# Side-chain changes in a nanobody against a WbuC-family cupin

The target was a cupin fold metalloprotein of the WbuC family from Hyphomicrobiales.

Target sequence: MIEGFTTVNPSVFTGEGDGVTVTAQAVAAVCTAAKLAPNGRARLILHHGADDILHEMIIALPPTSCDHPHINFRSGKSFMALSGRFAVMRFTDEGDLLPPVILDAAGKNAAIMMRLRTPVWHTIIPLEGEVAFLETNSGPFTGNFFAEWFPAEDGEREVYTENLRRAAREADTRS

Starting nanobody, numbered sequentially along the chain: DVQLVESGGGLVQPGGSLRLSCAASESLSKFKNMAWYRQGPGEQRELVAVINSGGDTDYADSVKGRFTISRDNAKNMVYLLMSNLRPEDTAVYYCNRFRGEPWGQGTQVTVSS

A model of the two together, with the target as the first chain:
Amino acid sequence: MIEGFTTVNPSVFTGEGDGVTVTAQAVAAVCTAAKLAPNGRARLILHHGADDILHEMIIALPPTSCDHPHINFRSGKSFMALSGRFAVMRFTDEGDLLPPVILDAAGKNAAIMMRLRTPVWHTIIPLEGEVAFLETNSGPFTGNFFAEWFPAEDGEREVYTENLRRAAREADTRS
Amino acid sequence: DVQLVESGGGLVQPGGSLRLSCAASESLSKFKNMAWYRQGPGEQRELVAVINSGGDTDYADSVKGRFTISRDNAKNMVYLLMSNLRPEDTAVYYCNRFRGEPWGQGTQVTVSS
């Protein structure tokens, strides 16, 4: 249970009332929920629903998270670090990794926010601490579009994912 | 190796309609995202419409409200229904996986009086 939020399911919590506030305790709680969630993430929904023209969510990721790389066709997207340290991984249409961008909630040798101004294939790799960030994008929500070049088979996918984690860690030590 | 063959293009007057078809040589259920693109004379190929495996769709602003993408996984077909066509819609239309390669021959759509 997270104060000020209604539980939709164990990984999804929606804000209530005229003004939705997010406390440090709420961020910590959604990070805890992310560790327990079957889908490996949890979120606080701040906007009114899928039809809202401004979508804002607090997303928490467990340390092993590597979501399927995806793209939002219509819009850019913003990430603002609220807890922990993570890498924004971006890819060409062919699946080639662009230089990772490190975000850190405390700003320690890293940015605190990134705006993807145009649609680009991306995913998030957690690096340190309990990772949570504000994600902002335009609505209405039209669905997620997942990269075809991400391996479908479990064995190949595990190798690919570990290579992404290695690339993120390497970028972190060189930033 | 999946082959994608576009058809249904032609000459049409402004305000008219066309339905483009895309036949796949293998099951479409293997592909998460299918798309239609177009390329006008001297222009870069641009995304027109996308559809994911769950049936969610999105469109370029220039065609929203006029074009409808759909897929029929049982028939291995992807469609683009185009209505209220304008001269600016004149292009070669291509079907592919969203942001995929390589490209087929496409089907020519010409909107002219």

All structures and binding outcomes described here were predicted by a computational model, and none was measured.

## Mutant 1

Gly54→Ala in CDR2 and Glu101→Lys in CDR3 together far outperformed the starting nanobody in silico, and both were carried forward. Position 54 made no consistent contact before or after, and Lys101 only grazed target Glu94. Replacing a negative charge with a positive one near that glutamate may have helped, but the sparse contacts did not explain so large a gain.

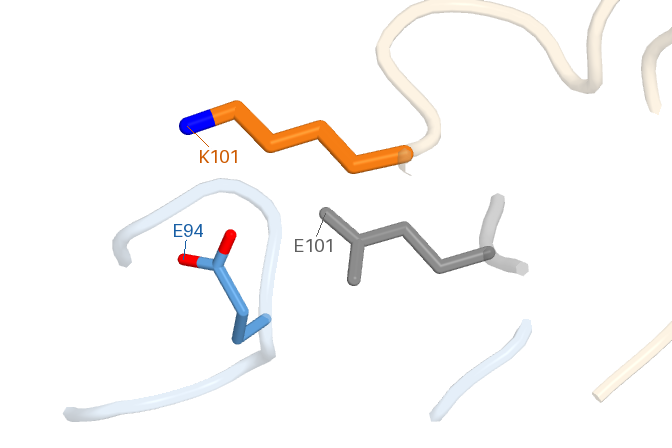
Glu101→Lys with target Glu94, showing the old side chain in gray, the new one in orange and the target in blue. Throughout, dashed lines are the polar contacts of just the one model drawn; only those that persist from model to model count as bonds in the text.

## Mutant 2

The calculation favored Lys32→Ile, Asp56→Glu and Gly100→Met over the best design so far, and all three were kept. In CDR1, Ile32 retained a backbone hydrogen bond to target Glu148 but gave up packing against Phe146 and Ala147. The longer Glu56 still lay against target Gly143 and added a hydrogen bond to the Asn144 backbone. Met100 packed against target Glu148, where glycine had made no lasting contact. Either new interaction could have contributed.

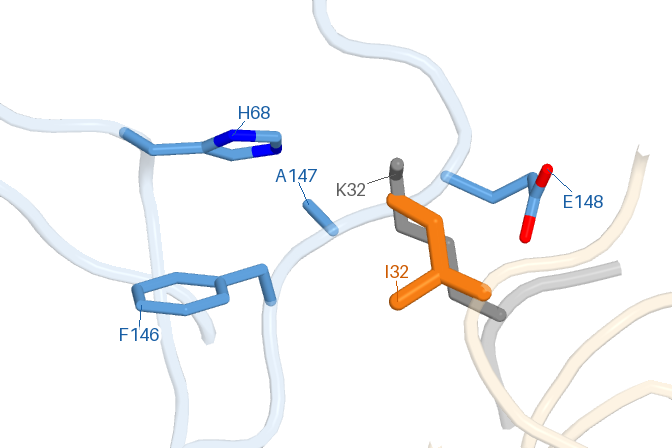
Lys32→Ile with target His68, Phe146, Ala147 and Glu148.

## Mutant 3

Glu56→Arg was strongly disfavored by the calculation relative to mutant 2. Arginine hydrogen-bonded to the target backbone at Thr142 instead of Asn144, and the binder's Asn52 and Ile32 lost their hydrogen bonds. The long, positive side chain appeared to disturb the fit along this target loop.

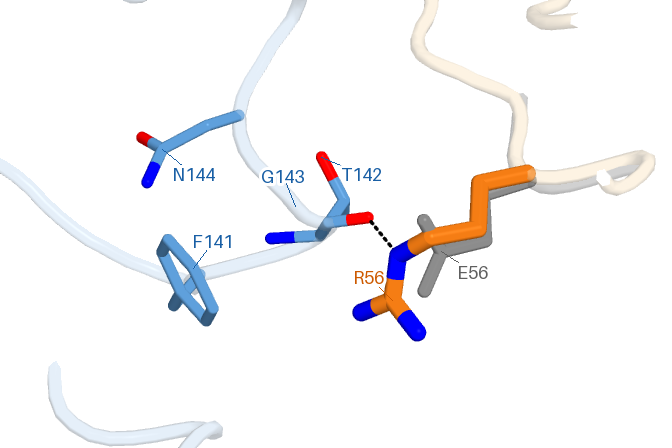
Glu56→Arg beside target Phe141, Thr142, Gly143 and Asn144.

## Mutant 4

Combining Asn33→His with Asp58→Trp was computed to be highly unfavorable against mutant 2. No reliable placement on the target emerged. Previously, Asn33 had hydrogen-bonded to the backbone of target Phe146, while Asp58 had formed a salt bridge with target Arg74 and a hydrogen bond with Thr142. Larger rings may have been poor substitutes for these short polar groups.

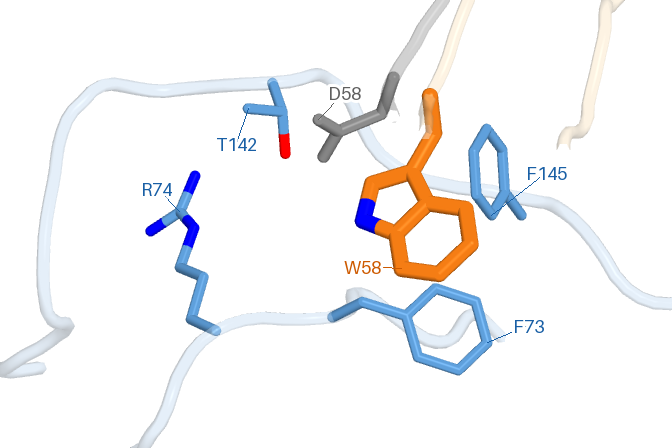
Asp58→Trp with target Phe73, Arg74, Thr142 and Phe145.

## Mutant 5

With Phe31→Leu, Arg99→Lys and Lys101→Ser, the nanobody greatly underperformed mutant 2 in silico. Lys99 preserved the salt bridge to target Asp93 but lost arginine's packing against Ile71 and Trp121, suggesting that the broad guanidinium group offered more than charge. Ser101 also lost the light contact with target Glu94, while position 31 remained marginal.

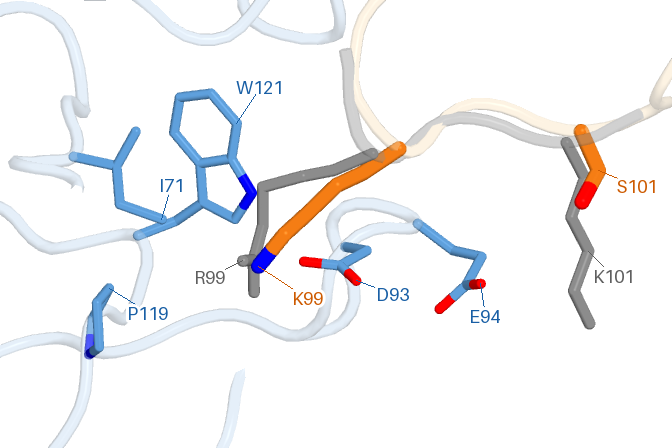
Arg99→Lys and Lys101→Ser with target Ile71, Asp93, Glu94 and Trp121.

## Mutant 6

The calculation heavily disfavored Asn33→Ile, Asp58→Trp and Phe98→Leu compared with mutant 2. The binder shifted, with all three new side chains against target Phe73. Ile33 lacked the hydrogen bond to target Phe146, Trp58 lacked the salt bridge to Arg74, and binder Ile32 and Asn52 lost their hydrogen bonds. New hydrophobic contacts apparently did not compensate.

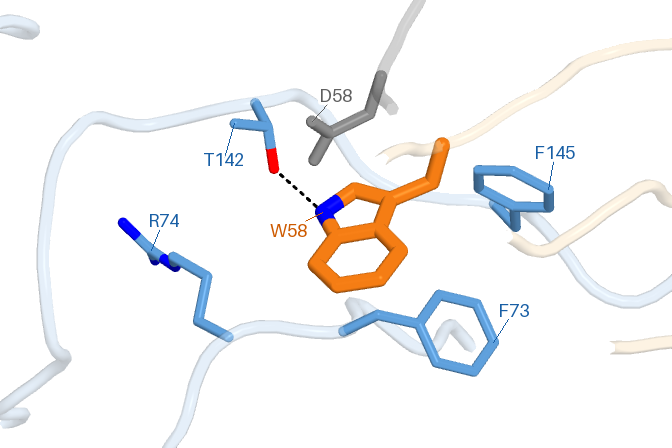
Asp58→Trp among target Phe73, Arg74, Thr142 and Phe145.

## Mutant 7

The single change Asn52→Gln underperformed mutant 2 by a wide margin in silico. Asn52 had hydrogen-bonded to the backbone of target Asn144 and rested against Phe145, whereas the mutant could not be placed with confidence. Glutamine carries the same amide one carbon farther out, so reach probably mattered here.

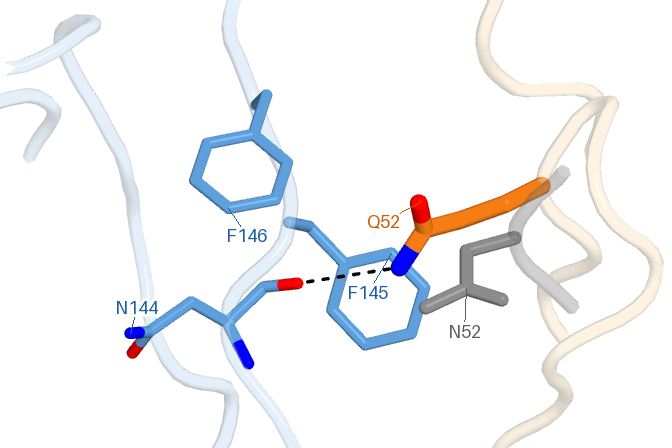
Asn52→Gln beside target Asn144, Phe145 and Phe146.

## Mutant 8

Ile32→Leu, Asn52→Tyr and Lys101→His were computed to be much less favorable than mutant 2. The modelled complex was too uncertain to assign contacts. Tyrosine may have been too bulky for the space Asn52 occupied beside target Asn144 and Phe145, although its effect was not isolated.

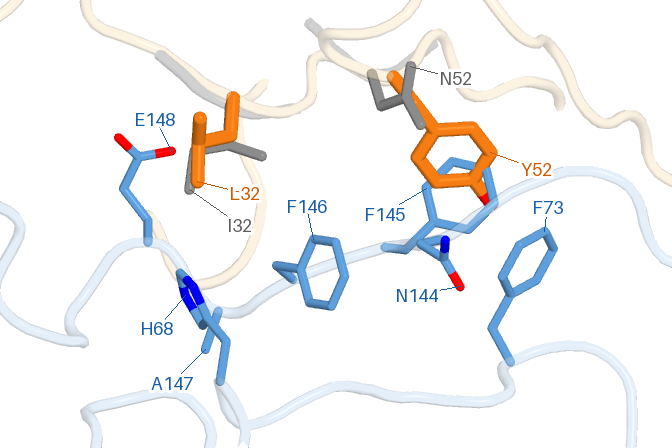
Asn52→Tyr and Ile32→Leu, overlaid on the earlier design's pose, with target residues including Asn144, Phe145 and Glu148.

## Mutant 9

Relative to mutant 2, Asn33→Phe, Asp58→Val and Lys101→Tyr were strongly disfavored by the calculation. No dependable binding arrangement was found. The side chains of Phe33 and Val58 could not supply the earlier polar bonds to target Phe146, Arg74 and Thr142, a plausible reason for the decline.

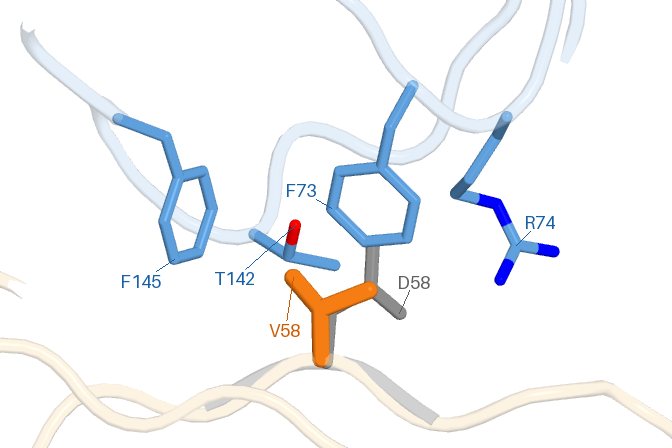
Asp58→Val, overlaid on the earlier design's pose, with target Phe73, Arg74, Thr142 and Phe145.

## Mutant 10

Ile32→Lys, Thr57→Ala and Met100→Gln were computed to be roughly neutral, leaving mutant 2 the best design so far. Lys32 kept the backbone hydrogen bond to target Glu148 and added packing against His68 and Phe146. Gln100 exchanged contact with target Glu148 for a hydrogen bond to the Asp93 backbone, and position 57 still only brushed target Thr142. These positions seemed tolerant, though opposing effects may have cancelled.

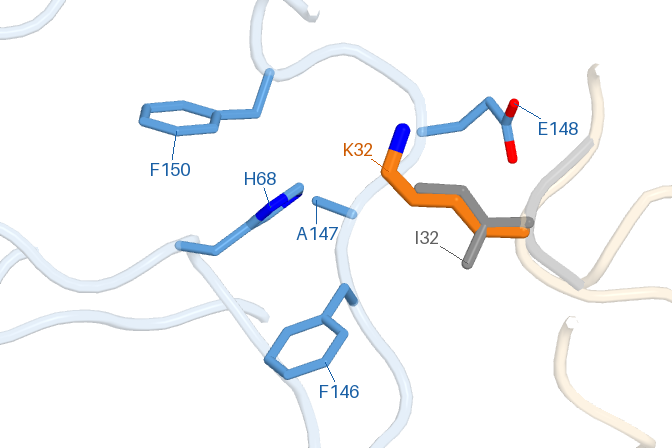
Ile32→Lys with target His68, Phe146, Ala147, Glu148 and Phe150.

## Mutant 11

Phe98→Leu in CDR3 outperformed mutant 2 in silico and was carried forward. Leucine kept the packing against target Phe73 and Trp121 but no longer reached Ile71. The smaller, branched side chain may have fitted more easily against those aromatic rings, although no added contact at this position explained the gain.

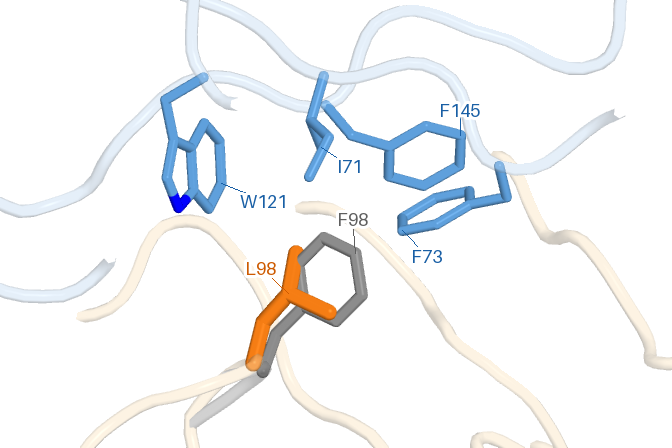
Phe98→Leu with target Ile71, Phe73, Trp121 and Phe145.

## Mutant 12

Phe31→Ile with Asn33→Asp was computed to be highly unfavorable against mutant 11, now the best design so far. The binder's position became uncertain. Phe31 had only skimmed target Glu148, whereas Asn33 had bonded to the target's Phe146 backbone. Aspartate matches asparagine in size, so the loss of a hydrogen-bond donor or the added negative charge near Glu148 may have contributed.

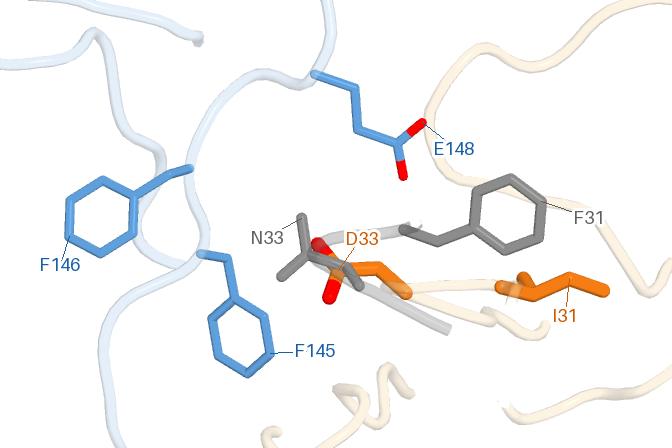
Asn33→Asp and Phe31→Ile near target Phe145, Phe146 and Glu148.

## Mutant 13

On its own, Asp58→Tyr greatly underperformed mutant 11 in silico. The ring lay against target Phe73, Arg74 and Phe145, but the salt bridge to Arg74 and the hydrogen bond to Thr142 disappeared. Binder Glu56 also lost its bond to target Asn144. Despite its aromatic surroundings, position 58 appeared better served by a small carboxylate.

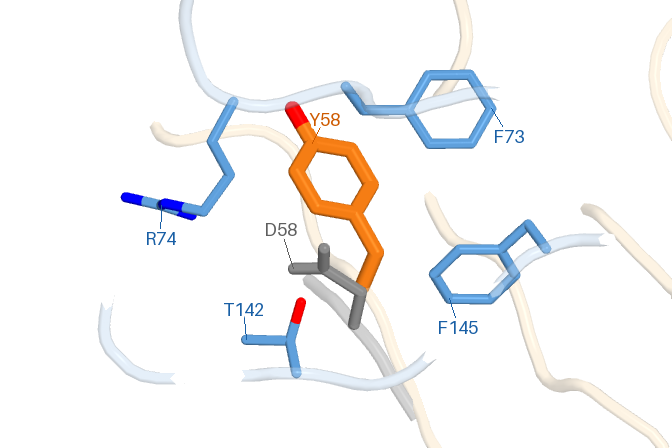
Asp58→Tyr with target Phe73, Arg74, Thr142 and Phe145.

## Mutant 14

The calculation strongly disfavored Asn33→Ser, Asp58→Leu and Leu98→Val relative to mutant 11. The shorter Ser33 lost the hydrogen bond to target Phe146. Leu58 and Val98 preserved their packing partners, but Leu58 could form neither polar bond with target Arg74 and Thr142. Binder Lys101 gained a salt bridge to target Glu94, while binder Arg97 lost one to Glu148. Packing again seemed insufficient without the polar bonds at positions 33 and 58.

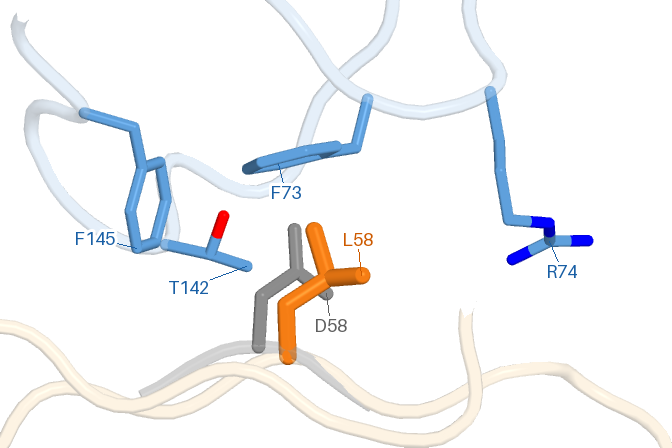
Asp58→Leu beside target Phe73, Arg74, Thr142 and Phe145.

## Mutant 15

Asn52→Val was computed to be far less favorable than mutant 11. The prediction gave no trustworthy orientation for the binder. Valine is compact, but its side chain cannot hydrogen-bond to the backbone of target Asn144. Together with the glutamine result, this suggested that position 52 needed both polarity and a short reach.

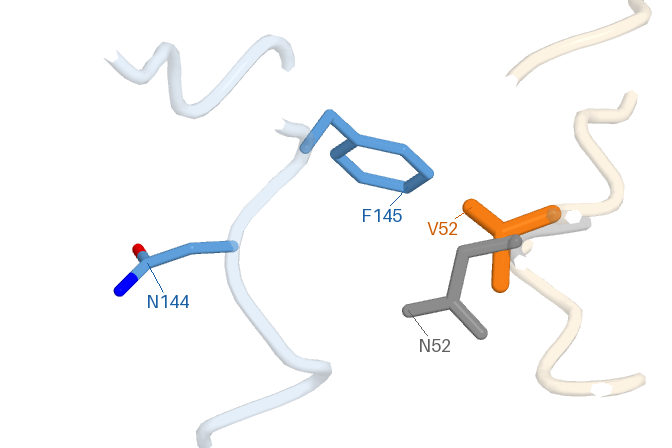
Asn52→Val with target Asn144 and Phe145.

## Mutant 16

Ile32→Lys, Glu56→Asp and Leu98→Phe, all returns to starting residues, underperformed mutant 11 in silico. Lys32 added contact with target His68, but the shorter Asp56 lost the hydrogen bond to target Asn144, and Phe98 touched target Ile71 in place of Phe73. The decline was consistent with the earlier preference for Leu98, though the other changes may have shared in it.

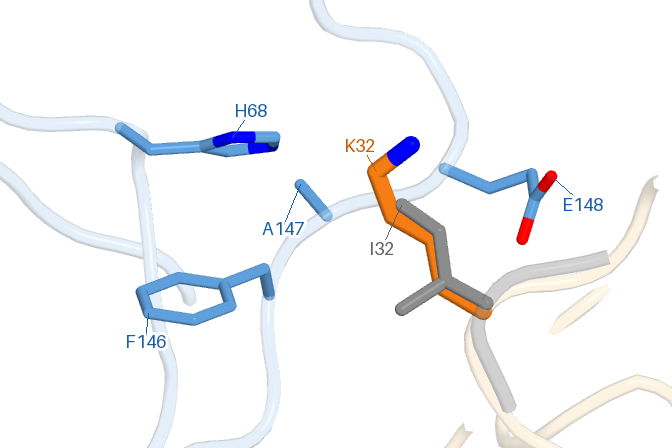
Ile32→Lys beside target His68, Phe146, Ala147 and Glu148.

## Mutant 17

Against mutant 11, Phe31→Leu, Ile32→Val and Asp58→Glu were heavily disfavored by the calculation. Glu58 reproduced aspartate's contacts, and Leu31 stayed peripheral. However, Val32 lost the backbone hydrogen bond to target Glu148 and the packing against Phe146, and binder Arg99 and Met100 also lost packing. The longer acid or the smaller CDR1 residues may have strained the fit.

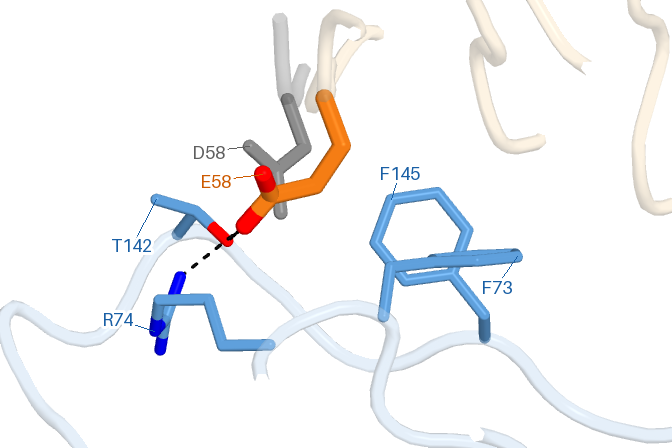
Asp58→Glu with target Phe73, Arg74, Thr142 and Phe145.

## Mutant 18

A mutant carrying Asp58→Gly, Met100→Gln and Lys101→Tyr markedly underperformed mutant 11 in silico. It could not be positioned reliably on the target. Because Gln100 had been tolerated in mutant 10, removing the carboxylate that engaged target Arg74 and Thr142 was a likelier cause, although Tyr101 could not be excluded.

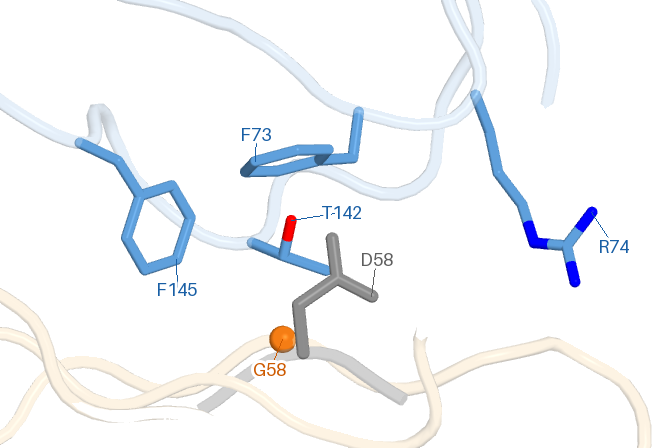
Asp58→Gly among target Phe73, Arg74, Thr142 and Phe145.

## The best design and what the target favors

Mutant 11 was the best design overall. It far outperformed the starting nanobody in silico and had a confidently predicted interface. It carried Lys32→Ile, Gly54→Ala, Asp56→Glu, Phe98→Leu, Gly100→Met and Glu101→Lys.

Final sequence: DVQLVESGGGLVQPGGSLRLSCAASESLSKFINMAWYRQGPGEQRELVAVINSAGETDYADSVKGRFTISRDNAKNMVYLLMSNLRPEDTAVYYCNRLRMKPWGQGTQVTVSS

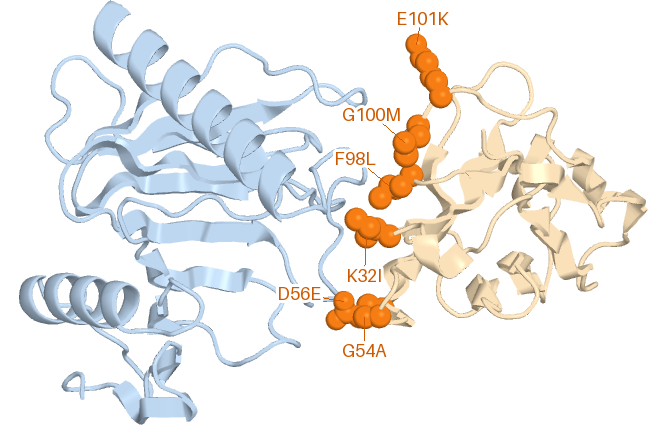
The final complex, with the target in pale blue, the binder in pale orange and side chains that differ from the start as orange spheres.

The predictions favored a binder with closely fitted polar side chains along the target's loops. Binder Asn33 bonded to the backbone of target Phe146, Asn52 and Glu56 to that of target Asn144, and Asp58 to target Arg74 and Thr142. In CDR3, they favored a medium-sized hydrophobic residue, Leu98, against target Phe73 and Trp121. They were also consistent with keeping Arg99, which paired with target Asp93 while packing against Ile71 and Trp121.

Ala54 and Lys101 were favored as a pair, and binder positions 32 and 100 appeared more flexible, accepting lysine and glutamine together. The predictions argued against arginine at position 56, longer or nonpolar residues at 52, and trading the polar bonds at 33 and 58 for hydrophobic bulk. Every mutant that replaced the binder's Asn33, Asn52 or Asp58 was strongly disfavored by the calculation.